# Nanobody variants against a helix-turn-helix protein

The target was a helix-turn-helix domain-containing protein from Pseudomonadota.

Target sequence, possibly a single domain: MNRNKTKTSINAPDWHRAQIQCALRMKGYSLAQLSREYGLSSGTLANALSKPWLKGELIIAMKIGIPPEKIWPSRYYDDEKPVKRILRKVY

Starting nanobody, numbered sequentially along the chain: AVQLQASGGGFVQPGGSLRLSCAASGFDPTTVYDGWFRQAPGKEREFVSAINVNFGTTYYADSVKGRFTISRDNSKNTVYLQMNSLRAEDTATYYCARSNIYVLGGVFSVSDFAVWGQGTQVTVSS

All structures and binding outcomes here were predicted by computation, and none was measured.

## The aromatic contacts of CDR2 and CDR3

The first variant made Pro29Ile+Tyr102Glu in the starting nanobody, the initial template (the best design so far). Binder Pro29 grazed target Leu87. Binder Tyr102 lay against target Leu54, Leu58, Pro68, Glu69 and Tyr76, hydrogen-bonding to Glu69 and, backbone to backbone, to Arg85. With these edits introduced, the predicted verdict was severe impairment. No reliable pose emerged, plausibly because glutamate suited neither the nonpolar pocket nor its acidic Glu69.

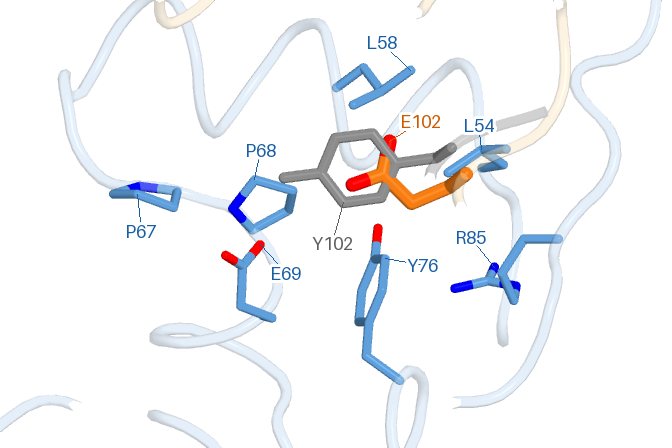
Tyr102Glu, with the old side chain gray, the new one orange, and target residues including Leu58, Glu69 and Tyr76 blue. In every panel, a dashed line is a polar contact in that particular model; the description keeps to bonds found in a majority of the models.

Phe55Leu+Tyr102Ile replaced that tyrosine and the CDR2 ring resting on target Ala61, Met62 and Pro68. The computed verdict was a greatly impaired binder. The complex could not be placed confidently, suggesting that hydrophobicity alone could not substitute for both rings.

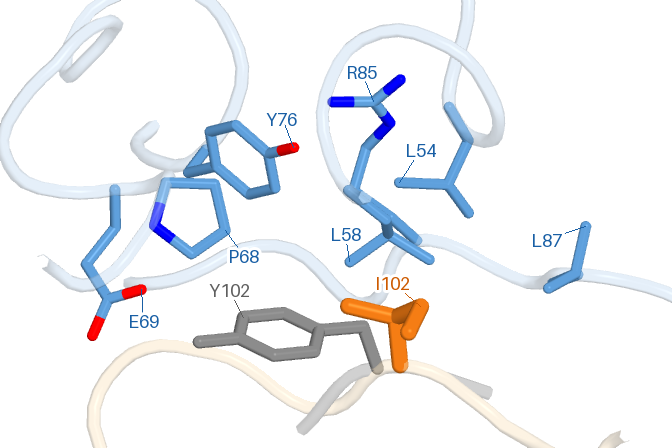
Tyr102Ile among target Leu54, Leu58, Glu69 and Tyr76.

## CDR1 and the flanks of the pocket

In Val32Ile+Ser109Glu, the original CDR1 valine touched target Leu87, while the CDR3 serine skimmed target Lys84. Predicted binding improved over the template, and both edits were kept. Ile32 reached target Leu58 as well as Leu87, whereas Glu109 still made little contact. The extra methylene probably helped, although it was not tested alone.

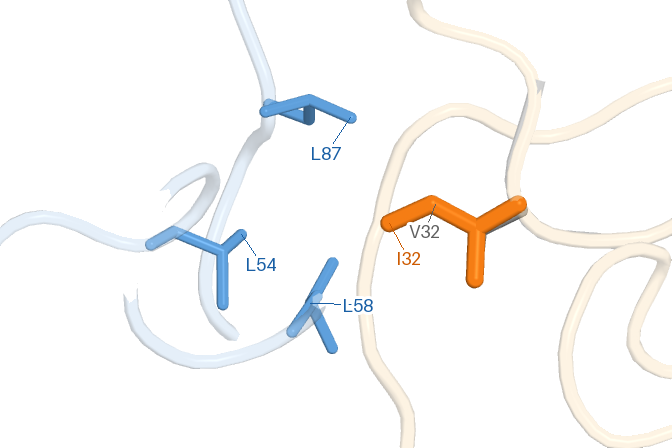
Val32Ile beside target Leu54, Leu58 and Leu87.

Pro29Gln+Ile101Tyr+Leu104Trp changed a proline now against target Lys89, an isoleucine on target Lys84, and a leucine on the target patch of Glu69, Tyr76, Tyr77 and Pro82. The edits compromised predicted affinity and were dropped. Trp104 covered the same patch, Gln29 only brushed target Leu87, Tyr101 lay on target Ile86, and binder Ile32 lost target Leu58. The added bulk may have disturbed the fit.

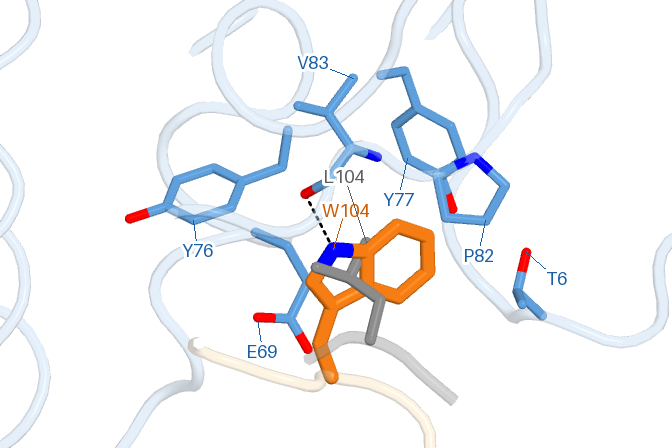
Leu104Trp with target Glu69, Tyr76, Tyr77 and Pro82.

Thr30Met+Phe55His+Tyr102Phe altered both aromatic contacts and a CDR1 threonine lying along target Leu87, Arg88 and Lys89. Once these were introduced, binding was expected to suffer greatly. No dependable pose remained. Phenylalanine lacks the hydroxyl for bonding to target Glu69, but the other edits could also have contributed.

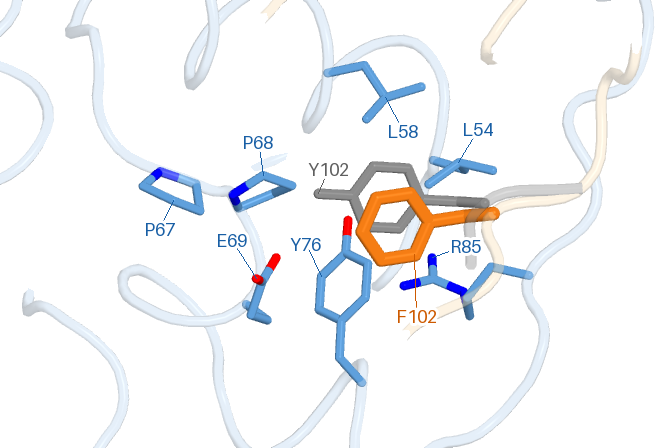
Tyr102Phe near target Leu58, Pro68, Glu69 and Tyr76.

Ile101Asp+Tyr102Trp changed CDR3 neighbours, one on target Lys84 and one in the pocket. The modelled verdict was a much poorer binder. Asp101 touched target Ile86, while Trp102 retained only target Leu58 and lost the tyrosine's hydrogen bonds. The indole was perhaps too large for the pocket.

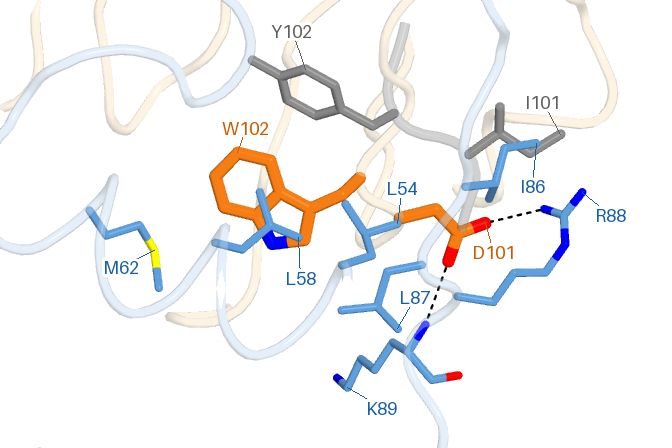
Ile101Asp+Tyr102Trp with target Leu58, Ile86 and Leu87.

Thr30Asp+Asn54Phe+Leu104Pro spanned all three loops: Thr30 lay along target Leu87 to Lys89, Asn54 scarcely reached target Met62, and Leu104 covered the target's Tyr76 patch. Computed binding improved, making this the template. Phe54 settled on target Leu58 and Met62, Pro104 met target Tyr76, Pro82 and Val83, and Asp30 kept only target Leu87. Binder Pro29 gained a backbone hydrogen bond to target Lys55, and binder Phe55 added target Ile66 and Pro67. Broader nonpolar packing or a proline-stiffened CDR3 could explain the gain.

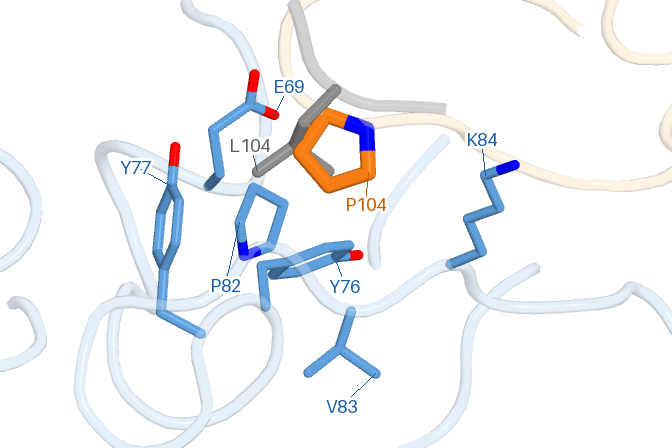
Leu104Pro beside target Tyr76, Pro82 and Val83.

Asp30Trp+Tyr102Val replaced the aspartate on target Leu87 and the pocket tyrosine. The pair sharply reduced predicted affinity. Trp30 spread over target Lys55 and Leu87 to Lys89, but binder Pro29 lost its hydrogen bond. Val102 kept its backbone bond yet packed against only target Leu54 and Tyr76, probably leaving the pocket underfilled.

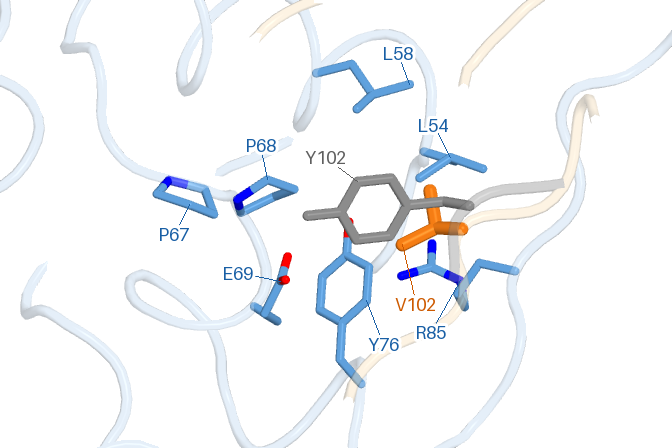
Tyr102Val with target Leu54, Tyr76 and Arg85.

## CDR3 along target Pro82 to Ile86

Ile101Glu+Pro104Arg put charges where the isoleucine touched target Lys84 and Ile86 and the proline touched target Tyr76, Pro82 and Val83. With both introduced, the prediction was a large impairment. Glu101 formed a salt bridge with target Lys84 and Arg104 met target Tyr77 and Pro82, but the pose moved. Binder Val103 and Asp112 lost their packing on that lysine, and binder Glu109 lost the salt bridge it had by then formed there. The new ion pair apparently could not offset these losses.

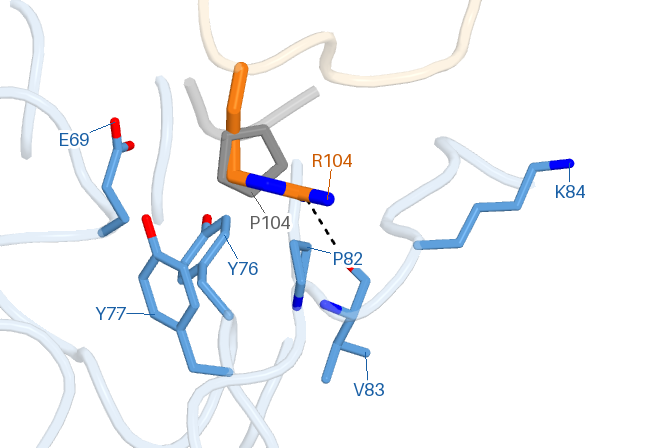
Pro104Arg near target Tyr77, Pro82 and Lys84.

Tyr102Pro+Gly105Ala+Glu109Tyr changed the pocket tyrosine, a glycine grazing target Glu69, and the glutamate paired with target Lys84. The predicted verdict was a severely impaired binder, with no trustworthy pose. Proline lacks both the aromatic ring and a backbone NH, so it may have disrupted the packing and the pairing with target Arg85.

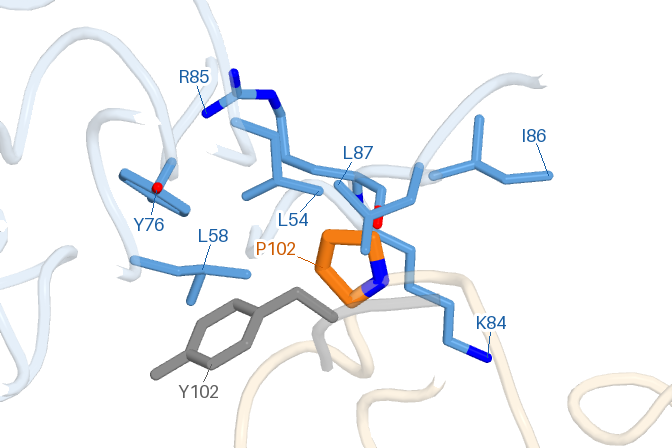
Tyr102Pro, overlaid on the earlier design's pose, with target Leu54, Tyr76 and Arg85.

## The loops around target Leu58, Met62 and Leu87

Ile32Leu+Pro104Leu replaced the isoleucine spanning target Leu58 and Leu87 and the proline on the target's Tyr76 patch. Modelled binding deteriorated versus the template. Leu32 lost target Leu58, while Leu104 traded target Val83 for Glu69 and Tyr77. The CDR2 contacts rearranged and binder Pro29 lost its hydrogen bond, hinting that side-chain shape or loop stiffness affected how the whole binder sat.

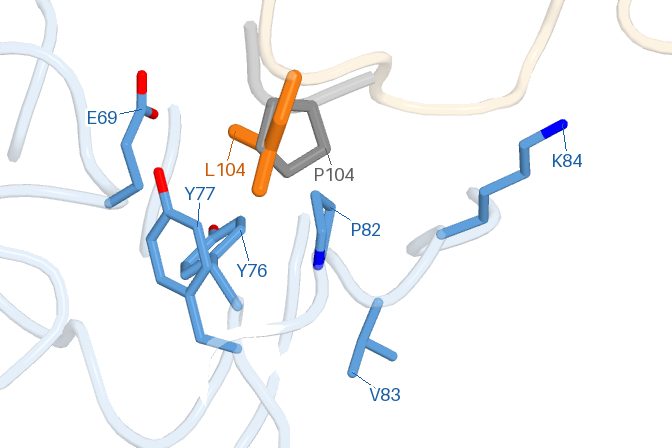
Pro104Leu against target Glu69, Tyr76, Tyr77 and Pro82.

Asp30Thr+Val53Arg+Phe54Gly changed the aspartate on target Leu87, a valine without a consistent partner, and the ring on target Leu58 and Met62. The edits boosted predicted affinity and were carried forward. Thr30 touched target Leu87 and Arg88, and binder Pro104 added target Glu69. However, Arg53 found no lasting contact, Gly54 hardly reached target Met62, binder Pro29 lost its hydrogen bond, and binder Ile32 left target Leu58. The contacts did not readily explain the gain.

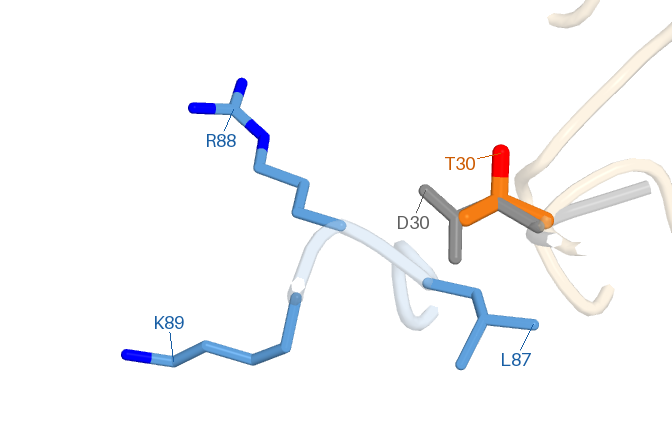
Asp30Thr beside target Leu87, Arg88 and Lys89.

## The target's Tyr76 patch and its surroundings

Thr30Lys+Ile101Gln+Pro104Arg replaced the threonine on target Leu87 and Arg88, the isoleucine on target Lys84 and Ile86, and the proline now covering target Glu69, Tyr76, Tyr77, Pro82 and Val83. With these introduced, the computed verdict was heavy impairment. The pose was uncertain. Added positive charge near the target's basic stretch may have been unfavorable.

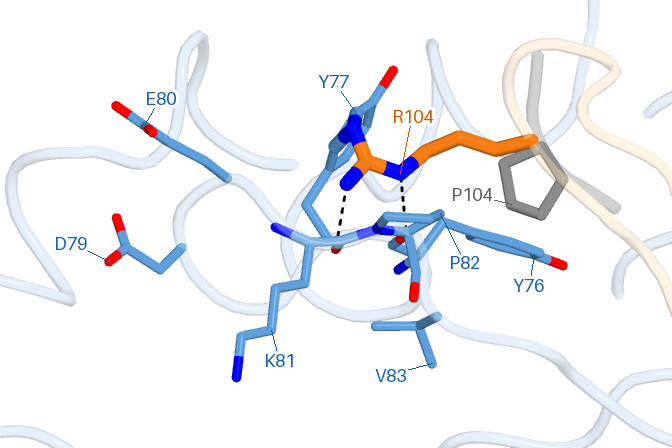
Pro104Arg with target Tyr76, Tyr77, Pro82 and Val83.

Asn100Val+Pro104Tyr+Val107Gln altered the same proline, a valine brushing target Lys84, and an asparagine that touched target Ile86 and bonded to the backbone of target Leu87 through both main chain and side chain. The predicted verdict was a far weaker binder. No convincing pose formed. Valine cannot make that side-chain bond, and tyrosine may have crowded the patch.

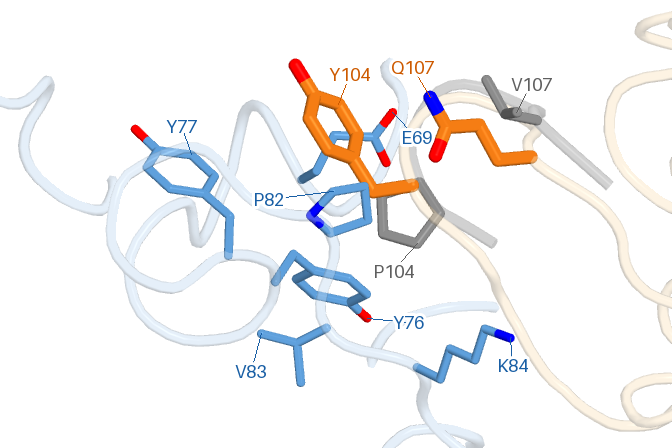
Pro104Tyr+Val107Gln near target Tyr76, Pro82 and Lys84.

Ile32Thr+Val103Asp+Pro104Asn replaced nonpolar contacts with target Leu87, Lys84 and the Tyr76 patch, respectively. Predicted binding fell steeply versus the template. Thr32 and Asp103 kept their partners. Asn104 hydrogen-bonded to target Tyr77 but packed only against Glu69, and binder Ile101 lost target Ile86. The polar bond seemingly did not repay the lost packing.

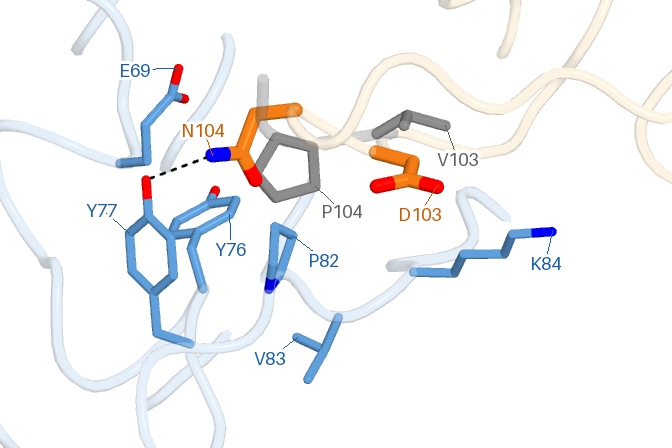
Val103Asp+Pro104Asn with target Glu69, Tyr77 and Lys84.

Phe55Tyr+Pro104Val+Asp112Glu changed the ring on target Ala61, Met62, Pro67 and Pro68, the proline on the patch, and an aspartate salt-bridged to target Lys84. The edits badly compromised expected affinity. Tyr55 lost target Pro67, Val104 lost target Val83, and neither Glu112 nor binder Glu109 bridged to target Lys84, which binder Val103 also left. A loosened hold on that lysine was a plausible cause.

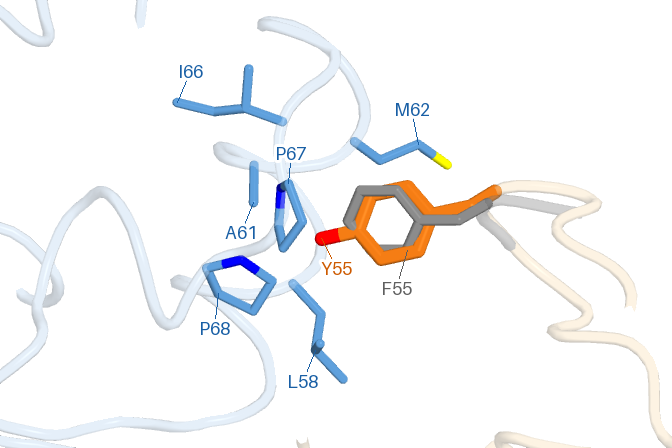
Phe55Tyr beside target Ala61, Met62, Pro67 and Pro68.

Tyr102Glu+Val103Tyr replaced the pocket tyrosine and the valine on target Lys84. With this pair introduced, modelled binding was greatly impaired. Tyr103 extended across target Pro82, Val83 and Lys84. Glu102 kept its backbone bond but packed only against target Leu58 and sat close to Glu69, suggesting charge repulsion in a poorly filled pocket.

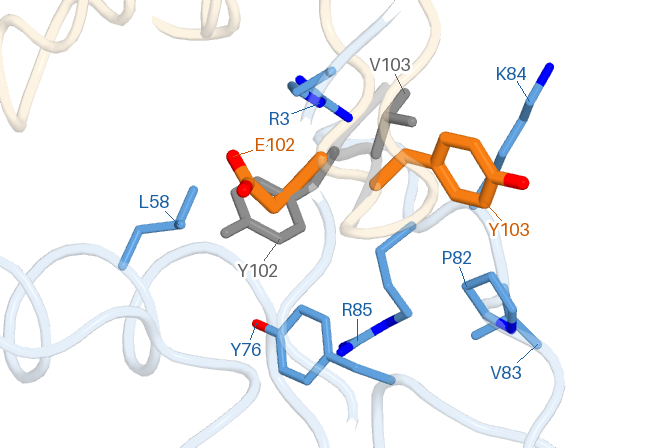
Tyr102Glu+Val103Tyr with target Leu58, Pro82, Val83 and Lys84.

Tyr102Phe+Pro104Lys changed two residues that both touched target Glu69 and Tyr76. The computed verdict was a far poorer binder, without a credible pose. The missing hydroxyl, the flexible charged lysine, or both could have been responsible.

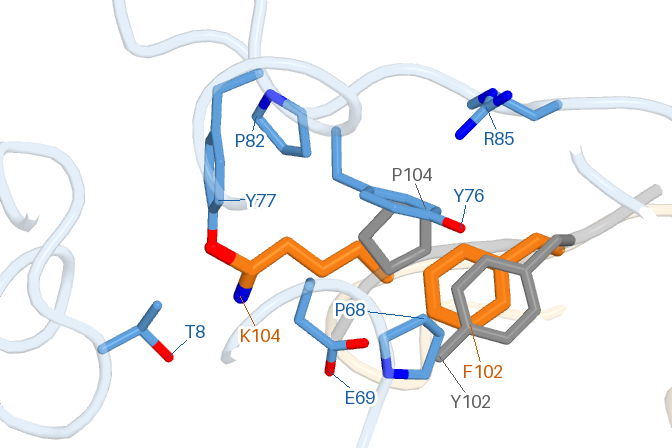
Tyr102Phe+Pro104Lys near target Glu69, Tyr76, Tyr77 and Pro82.

## The whole interface

The best design came from the Asp30Thr+Val53Arg+Phe54Gly variant. It differed from the start by Val32Ile+Val53Arg+Asn54Gly+Leu104Pro+Ser109Glu and was predicted to bind far better, with a confidently modelled interface.

Final sequence: AVQLQASGGGFVQPGGSLRLSCAASGFDPTTIYDGWFRQAPGKEREFVSAINRGFGTTYYADSVKGRFTISRDNSKNTVYLQMNSLRAEDTATYYCARSNIYVPGGVFEVSDFAVWGQGTQVTVSS

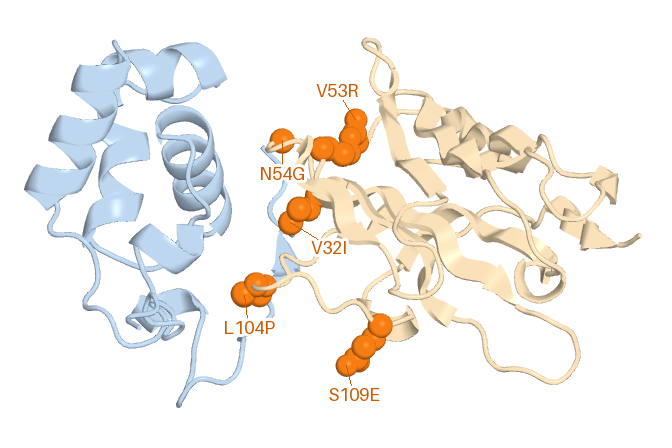
The final complex, with the target pale blue, the binder pale orange, and side chains that differ from the start as orange spheres.

The predictions favored tyrosine at binder position 102, filling the pocket between the target's helices and bonding to its Glu69. Every variant that replaced it fared far worse, although each also carried other edits. Nearby, they favored binder Asn100 bonded to the backbone of target Leu87, nonpolar Ile101 and Val103 against target Lys84, and acidic Glu109 and Asp112 paired with that lysine.

They also favored a compact proline at binder position 104, phenylalanine at 55 against target Ala61 and Met62, and isoleucine at 32 with threonine at 30 over target Leu87. A ring at binder position 54 was dispensable. With the caution that edits always came in groups, the predictions argued against charged, polar or bulky aromatic residues at 104 and against acidic residues at 101 to 103.